# A nanobody against the helical face of a DUF4351 protein

A lone phenylalanine sits in the helical site studied here, on a DUF4351 domain-containing protein from Archangiaceae. Leucine and isoleucine side chains lie nearby, along with acidic and basic residues. Every structure and outcome below was computed, and none was measured.

Target sequence: MRSYGEELIEQGRQQGLEQGLVRGREEGLARGRAESLLRILALRGIHVEEGARQRILDCTDVDTLDGWFDRALQATTLSEVLDGGAHASRRKDS

Starting nanobody: QVQLQESGGGLVQAGGSLRLSCAASGSVSSIEVAGWYRQAPGKQREFVAISNSRVAAYAGSVKGRFTISRDNAKNTVYLQMNSLEPEDTAVYYCNVLVDNQLYWGQGTQVTVSA

The predicted pose of the binder on its target:
């Protein structure tokens, strides 16, 4: 019979593994979205300077990226795409 | 790898309609974005229409006359062109975004006579 302490350690390990797999998939989806957004911005002729490019690639919130994606189809400027997103909380722009 | 084949172009009188098709084949997982561009003789290629699953946008010169649509079961993108004008004469190209890569078709000629 496994001790109480041994049960808690195994449960923690299984929960950590499950959380890591979920987080990894979410980050992969966000990275793919960010890369596709950059391709669409280039296709639309909207210039993306290096700082904004990095902000887009660093975004891990897929809902934010999807909103930017939809605006990129209709926008003429980068600020029209990125304005109103939730990125500031991650990057702390002063 | 994705290959695109446009069809449906041709000669039409002003005021007429055409429907362009763009069939995607190969390793097509899903079409995230589809677009139509055109190039008239002596001009730069210009944007016509673009869409994803939620929104569509059009160049001002075609808004209200052209409609982009798609059939995901057939991996085919369409451009319905109504009320055609001689200024719409061009080679029309489709493009798609699949797996973070852009693919372009070879183009189909549309000629609108007065």
């Amino acid at each position: 019979m496994r001790s109480y302490g041994e049960e808690l350690i195994e449960q923690g390990r299984q929960q950590g593994l499950e959380q890591g797999l979920v987080r990894g998939r979410e980050e992969g989806l966000a990275r793919g979205r960010a890369e596709s957004l950059l391709r669409i911005l280039a296709l639309r002729g909207i210039h993306v300077e290096e700082g904004a490019r990095q902000r887009i690639l660093d975004c891990t919130d897929v809902d934010t990226l999807d909103g930017w994606f939809d605006r990129a189809l209709q926008a003429t400027t980068l600020s029209e795409v990125l304005d109103g997103g939730a990125h500031a909380s991650r990057r702390k722009d002063s | 790898q994705v290959q695109l084949q446009e069809s449906g172009g041709g000669l039409v009188q002003a005021g007429g309609s055409l429907r362009l098709s763009c069939a995607a084949s190969g390793s097509v997982s899903s079409i995230e974005v589809a677009g139509w561009y055109r190039q008239a003789p002596g001009k730069q290629r210009e944007f016509v229409a673009i869409s994803n699953s939620r929104v569509a946008a059009y160049a001002g010169s075609v808004k209200g006359r052209f409609t982009i649509s798609r059939d995901n079961a057939k991996n085919t993108v369409y451009l319905q062109m109504n009320s055609l004008e001689p200024e719409d004469t061009a080679v029309y190209y489709c493009n798609v975004l699949v797996d973070n890569q852009l693919y372009w078709g070879q183009g189909t000629q549309v000629t609108v006579s007065a």

Numbering runs sequentially along each chain and follows no antibody scheme. All mutations were in the nanobody. Each design was built on, and compared with, the best so far, called the reference.

At the start, Val33 in the binder's CDR1 loop lay against the target's Phe69 and Ile40. CDR2 faced the target's Asp70, Leu73 and Gln74, while CDR3 ran from its Gly32 to its Leu43.

## CDR3 beside the target's Leu43

Leu102→Tyr was predicted to destabilize the complex severely. The CDR3 leucine had rested on the target's Leu43, as did the framework residues Tyr37 and Trp104. With tyrosine, no reliable binding arrangement emerged, perhaps because a large, rigid ring did not fit in that shared space.

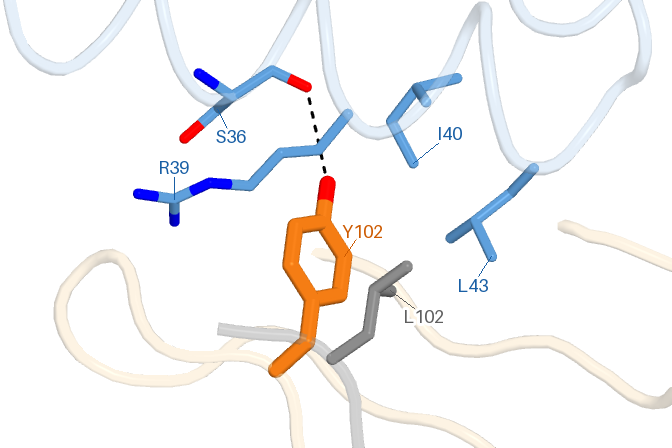
Leu102→Tyr near the target's Arg39 and Leu43, with the old side chain gray, the new one orange and target residues blue. These views use one predicted model apiece and draw its polar contacts as dashes; the discussion ignores those that don't recur across predictions.

Leu102→Val was predicted to stabilize the complex, and this design became the reference. Valine kept the contact with the target's Leu43 and also met its Arg39, while the binder's Tyr37 gained a hydrogen bond to the Leu43 backbone. A shorter nonpolar side chain may have let the framework settle more snugly against the helix.

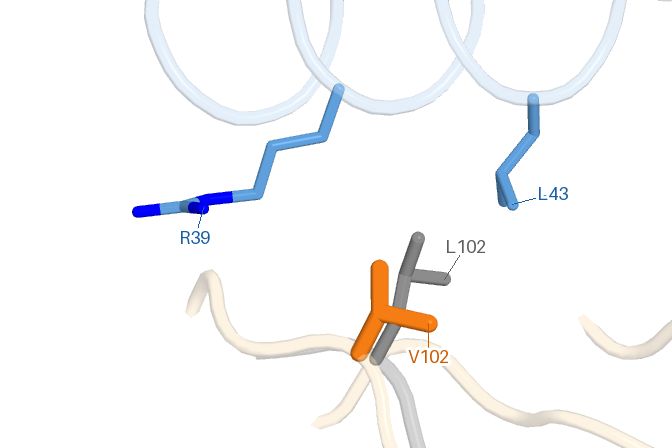
Leu102→Val with the target's Arg39 and Leu43.

## CDR2 and CDR1 around the target's Phe69 and Asp70

For Val55→Lys/Ala56→Thr in CDR2, the prediction was a less stable complex. Valine had covered the target's Asp70, Leu73 and Gln74, but lysine reached only the latter pair and formed no salt bridge. Thr56 made a backbone hydrogen bond to Gln74, which alanine had only grazed. Elsewhere, the binder's Tyr37 lost its hydrogen bond and Arg54 stopped packing on Asp70, losses that may have outweighed the gain.

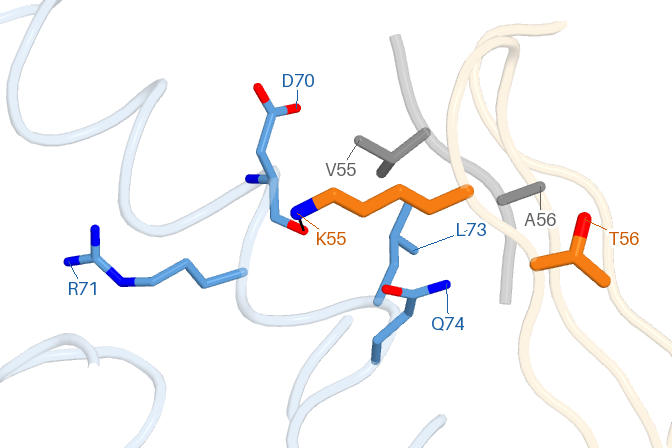
Val55→Lys/Ala56→Thr with the target's Asp70, Leu73 and Gln74.

Asn52→Thr, also in CDR2, was predicted to be strongly destabilizing. Asparagine had hydrogen-bonded to the target's Asp70 and leaned on Leu73, whereas threonine merely brushed Phe69. The binder's Asn95 picked up a contact with the target's Leu43, but Arg54 lost both its packing and its salt bridge with Asp70. Threonine branches close to the backbone, and may have disturbed how the whole loop met that aspartate.

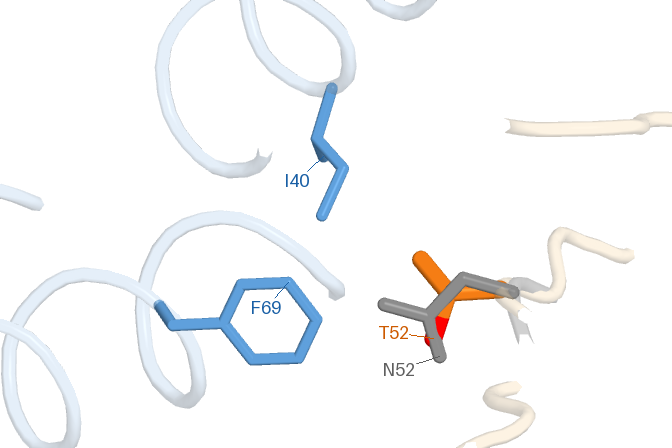
Asn52→Thr with the target's Ile40 and Phe69, the old binder laid onto the new pose.

Ser51→Val/Arg54→Tyr/Val55→Leu brought a large predicted loss of stability. No dependable pose was found for this more hydrophobic CDR2. Ser51 had hardly touched the target's Leu73, but Val55 had packed on it, and Arg54 had paired with Asp70. Tyrosine cannot supply that positive charge, a plausible cost, although the mutations could not be judged separately.

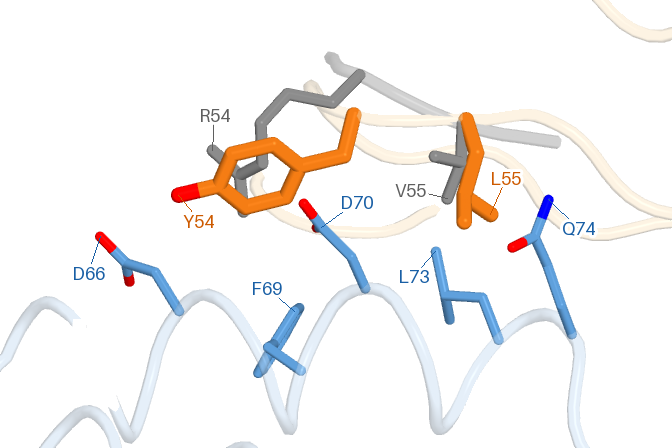
Arg54→Tyr/Val55→Leu near the target's Asp70, Leu73 and Gln74, the variant laid onto the reference pose.

Ile50→Val/Asn52→Arg/Val55→Ser was predicted to destabilize the complex greatly. Arg52 formed salt bridges with the target's Asp66 and Asp70 and packed on Phe69 and Leu73, but the binder's Arg54 lost its own hold on Asp70. Shortening residue 50 gave up the target's Arg44, Ser55 scarcely reached Leu73, and the binder's Tyr37 lost its hydrogen bond. The new charge pairs apparently could not pay for what was lost around them.

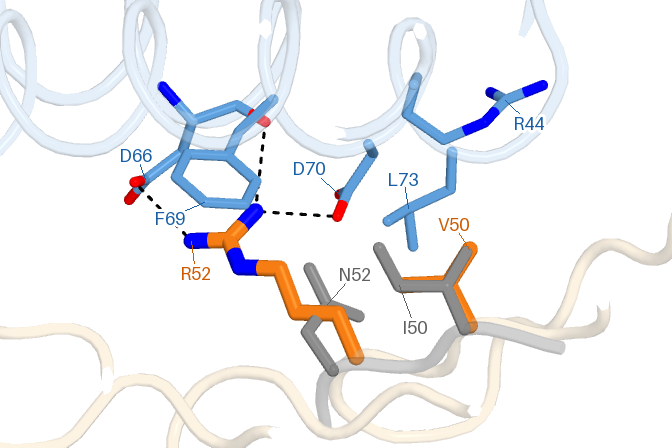
Ile50→Val/Asn52→Arg with the target's Arg44, Asp66, Asp70 and Leu73.

With Val33→Asp in CDR1, predicted stability fell sharply. Valine had sat against the target's Ile40 and Phe69, and the aspartate variant could not be placed with confidence. Burying a carboxylate strips away its water, and these nonpolar neighbours probably offered nothing in return.

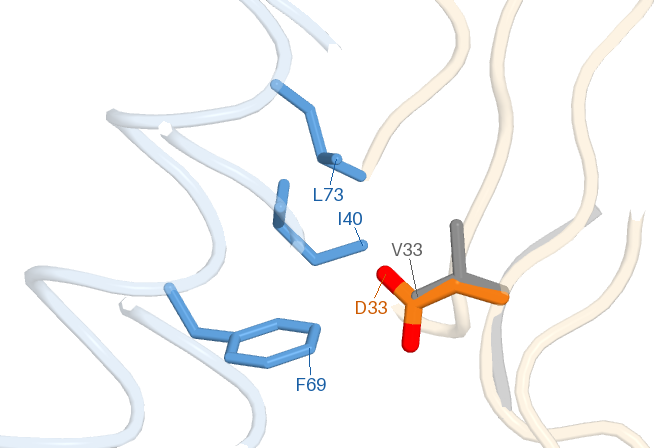
Val33→Asp near the target's Ile40 and Phe69, the variant laid onto the reference pose.

Asn52→Gly/Arg54→Pro was also predicted to leave the complex far less stable. The mutations removed both the hydrogen bond and the salt bridge from CDR2 to the target's Asp70, and the pose became uncertain. Glycine loosens a backbone and proline constrains it, so the loop's shape may have suffered too.

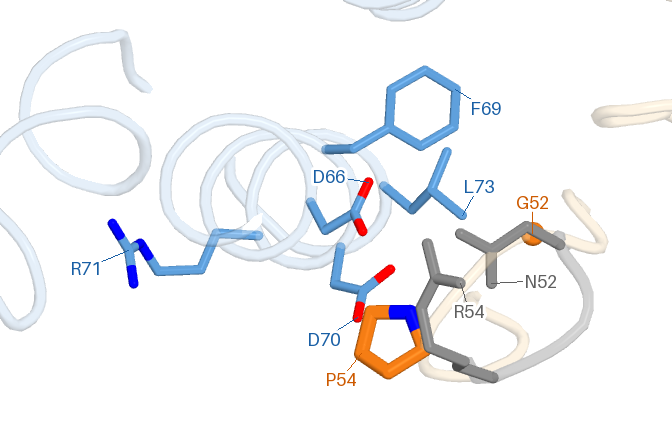
Asn52→Gly/Arg54→Pro near the target's Asp70 and Leu73, the variant laid onto the reference pose.

A large destabilization was predicted for Asn52→Met/Arg54→Phe/Leu97→Tyr, which yielded no trustworthy pose. Nonpolar side chains replaced the binder's polar partners for the target's Asp70. In CDR3, a bulkier ring replaced a leucine that had nestled among the target's Ser36, Ile40 and Phe69. An unpartnered charge, crowding or both could have been responsible.

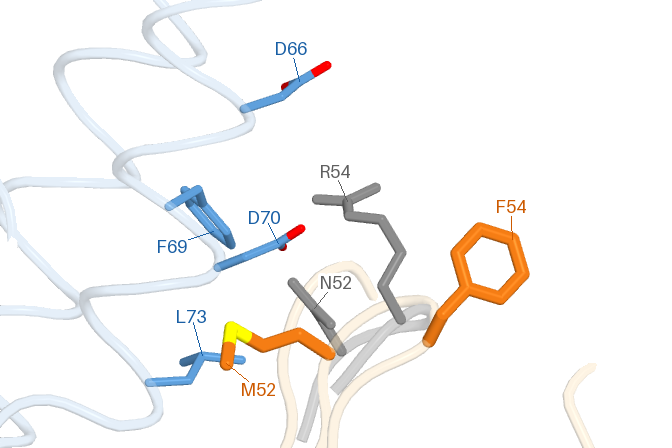
Asn52→Met/Arg54→Phe near the target's Phe69, Asp70 and Leu73, the variant laid onto the reference pose.

## CDR1 and CDR3 along the target's Ser36 helix

Glu32→Arg/Asn100→Asp was predicted to destabilize the complex. In CDR1, Glu32 had only skimmed the target's Ser36. Its replacement packed on Phe69 and on the target's Arg33, bringing like charges together. In CDR3, Asp100 kept asparagine's contact with the target's Gly32 and its hydrogen bonds to Ser36 and Arg39. Repulsion between the arginines was a plausible cause, though the binder's Arg54 also lost its packing on Asp70.

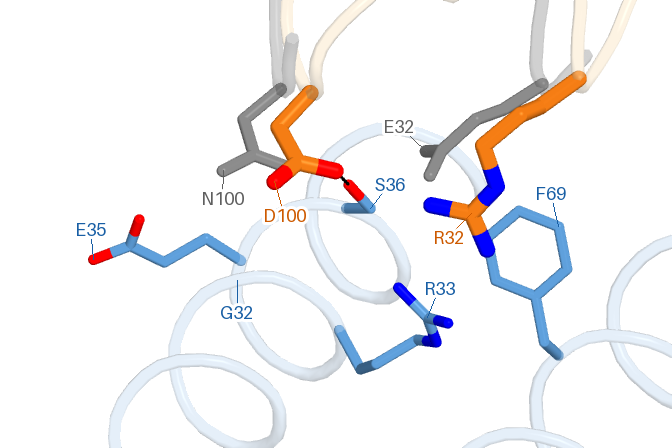
Glu32→Arg/Asn100→Asp with the target's Gly32, Arg33, Glu35, Ser36 and Phe69.

Val33→Ile/Asn100→Leu/Gln101→Val likewise lowered the predicted stability. Ile33 met the target's Ile40 and Phe69 as valine had, and residue 101 remained marginal beside Arg39. Leu100 kept the backbone hydrogen bond to Arg39 and packed on the target's Gly32 and Glu35, but could not hydrogen-bond to Ser36. It may have been a poor match for this polar stretch, and the binder's Arg54 again lost its packing on Asp70.

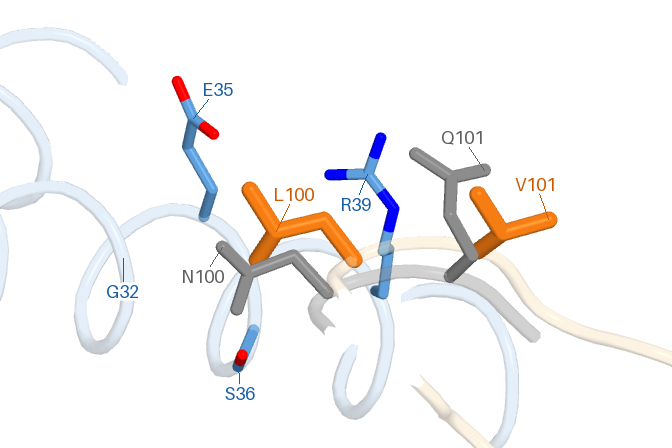
Asn100→Leu/Gln101→Val with the target's Gly32, Glu35, Ser36 and Arg39.

## The nonpolar patch and its Gln74 edge

Val33→Ala/Asn52→Ser was predicted to stabilize the complex, and both mutations passed into the reference. Alanine kept the target's Phe69 but released Ile40, and serine gave up the hydrogen bond to Asp70, touching the site only lightly. The gains lay elsewhere: the binder's Glu32 hydrogen-bonded to the target's Ser36, Leu97 reached Arg39 as Val102 left it, and Asn100 met Glu35. Smaller side chains may have let the nanobody reseat itself, but neither mutation was tested alone.

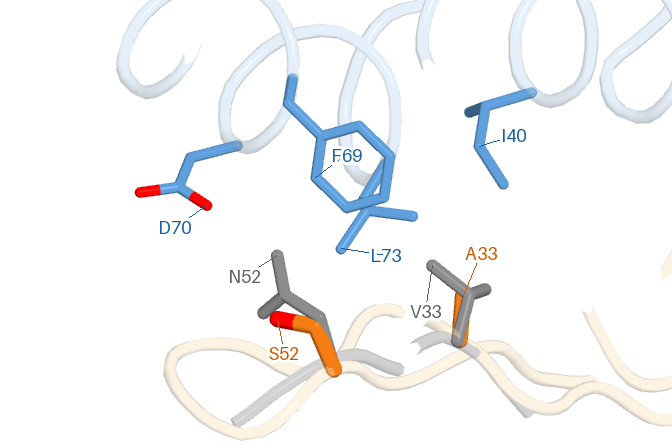
Val33→Ala/Asn52→Ser with the target's Ile40, Phe69, Asp70 and Leu73.

Ala56→Thr, on its own in this new reference, was predicted to destabilize the complex markedly. The CDR2 alanine had just grazed the target's Gln74. Threonine made no consistent target contact, and the nanobody adopted a different pose. The contacts did not explain so large an effect.

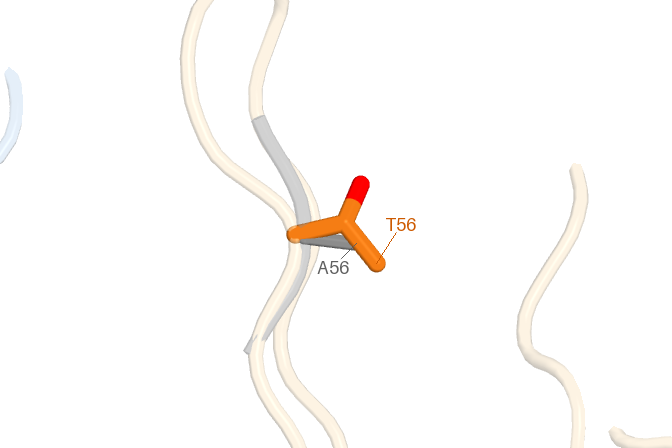
Ala56→Thr, the old binder laid onto the new pose, with no target residue close enough to draw.

Next door, Ala57→Leu gave a much less stable predicted complex. Alanine had packed on the target's Gln74, whereas leucine lay on Leu73 in an altered pose. The original arrangement may have had too little room for the longer side chain.

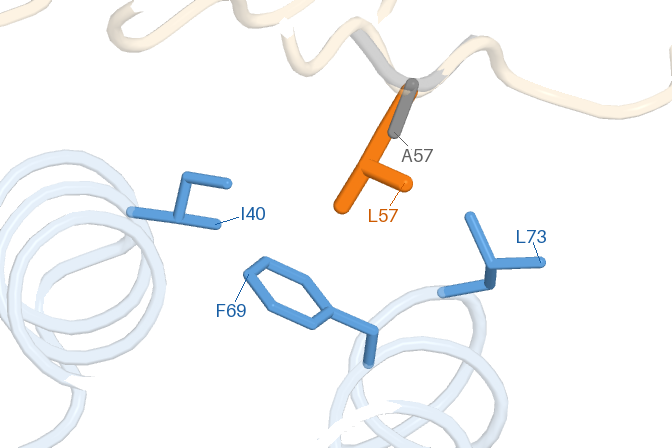
Ala57→Leu with the target's Ile40, Phe69 and Leu73, the old binder laid onto the new pose.

Ile50→Lys/Val55→Arg was predicted to be heavily destabilizing. Both original CDR2 residues had covered the target's Leu73, and their charged replacements ended up on another part of the target. Lys50 hydrogen-bonded to the backbone of Gly20, while Arg55 lay against Glu27, Gly28 and the like-charged Arg31. The nonpolar patch probably could not accommodate these added charges together.

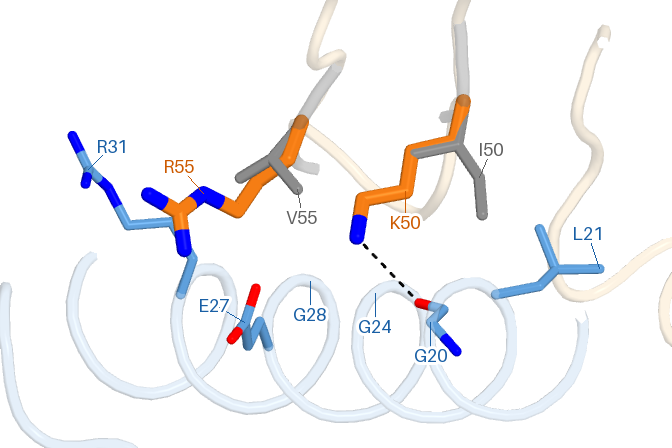
Ile50→Lys/Val55→Arg with the target's Gly20, Glu27, Gly28 and Arg31, the old binder laid onto the new pose.

## Across the site, from the target's Leu73 to Glu35

Ile50→Leu/Ser52→Asn/Asn100→Arg was predicted to stabilize the complex and became the reference. Where isoleucine had touched only the target's Leu73, Leu50 also reached Ile40, Leu43 and Arg44. The restored Asn52 hydrogen-bonded to Asp70 and packed on Phe69 and Leu73, and the binder's Ala57 gained Leu73 too. Arg100 gave up hydrogen bonds to the target's Gly32 and Ser36, kept the backbone bond to Arg39 and formed a salt bridge with Glu35. Fuller packing and better charge pairing may both have helped, though their shares were unresolved.

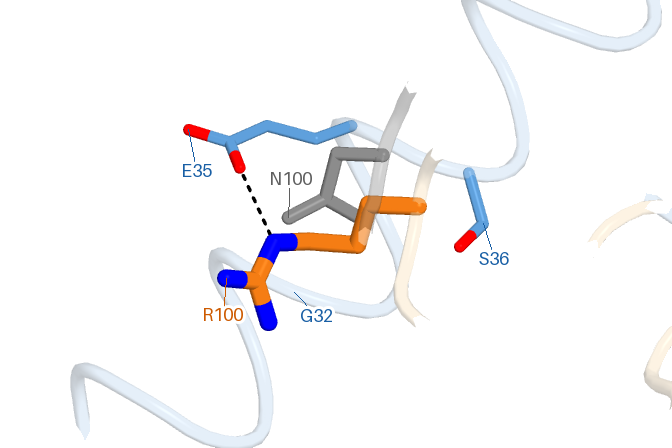
Asn100→Arg with the target's Gly32, Glu35 and Ser36.

For Glu32→Asp/Ala56→Asp/Arg100→Leu, the predicted destabilization was large, and no convincing pose remained. The mutations shortened the CDR1 side chain that had bonded to the target's Ser36, placed a charge near Gln74 and removed the salt bridge to Glu35. The added negative character may have suited the site's acidic residues poorly, but no single cause was isolated.

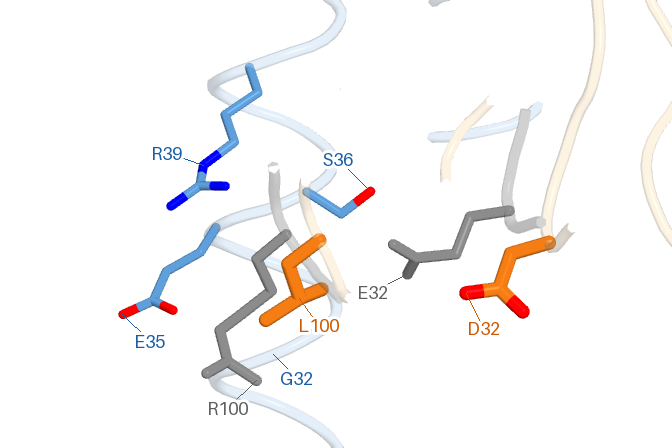
Glu32→Asp/Arg100→Leu near the target's Glu35, Ser36 and Arg39, the variant laid onto the reference pose.

## The whole interface

The best design overall carried Val33→Ala/Ile50→Leu/Asn100→Arg/Leu102→Val, with residue 52 back at its original asparagine. It was predicted to form a far more stable complex than the starting nanobody, with a confidently modelled interface.

Final nanobody: QVQLQESGGGLVQAGGSLRLSCAASGSVSSIEAAGWYRQAPGKQREFVALSNSRVAAYAGSVKGRFTISRDNAKNTVYLQMNSLEPEDTAVYYCNVLVDRQVYWGQGTQVTVSA

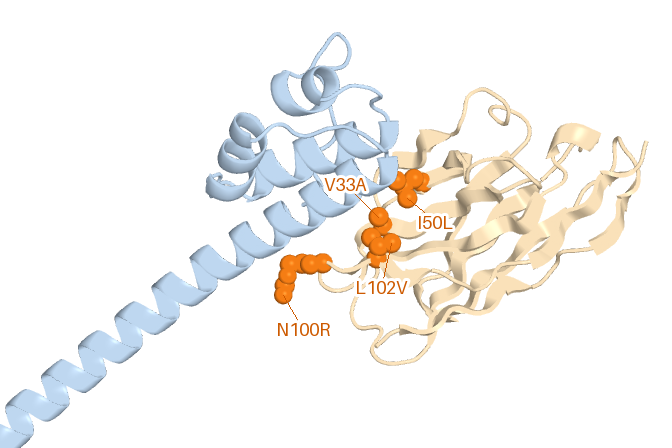
The final complex, with the target pale blue, the binder pale orange and side chains that differ from the start as orange spheres.

The predictions favor nonpolar side chains of modest size over the target's Ile40, Leu43, Phe69 and Leu73. In the binder, that meant alanine at 33, leucine at 50 and 97, and valine at 55, with the framework's Tyr37 and Trp104 on Leu43 and Phe47 on Arg44. Valine was preferred at 102, although it held no firm target contact in the final model.

Around that patch, the predictions favor matched polar partners: the binder's Arg54 and Asn52 for the target's Asp70, Arg100 for its Glu35, and Glu32 for its Ser36. Every design that replaced Arg54 fared much worse, though always with other mutations present, while serine at 52 was tolerated alongside Ala33.

The predictions argue against charge facing the nonpolar patch, a positive residue beside the target's Arg33, threonine at binder position 52, an aromatic ring at 102, and enlarging the alanines at 56 and 57.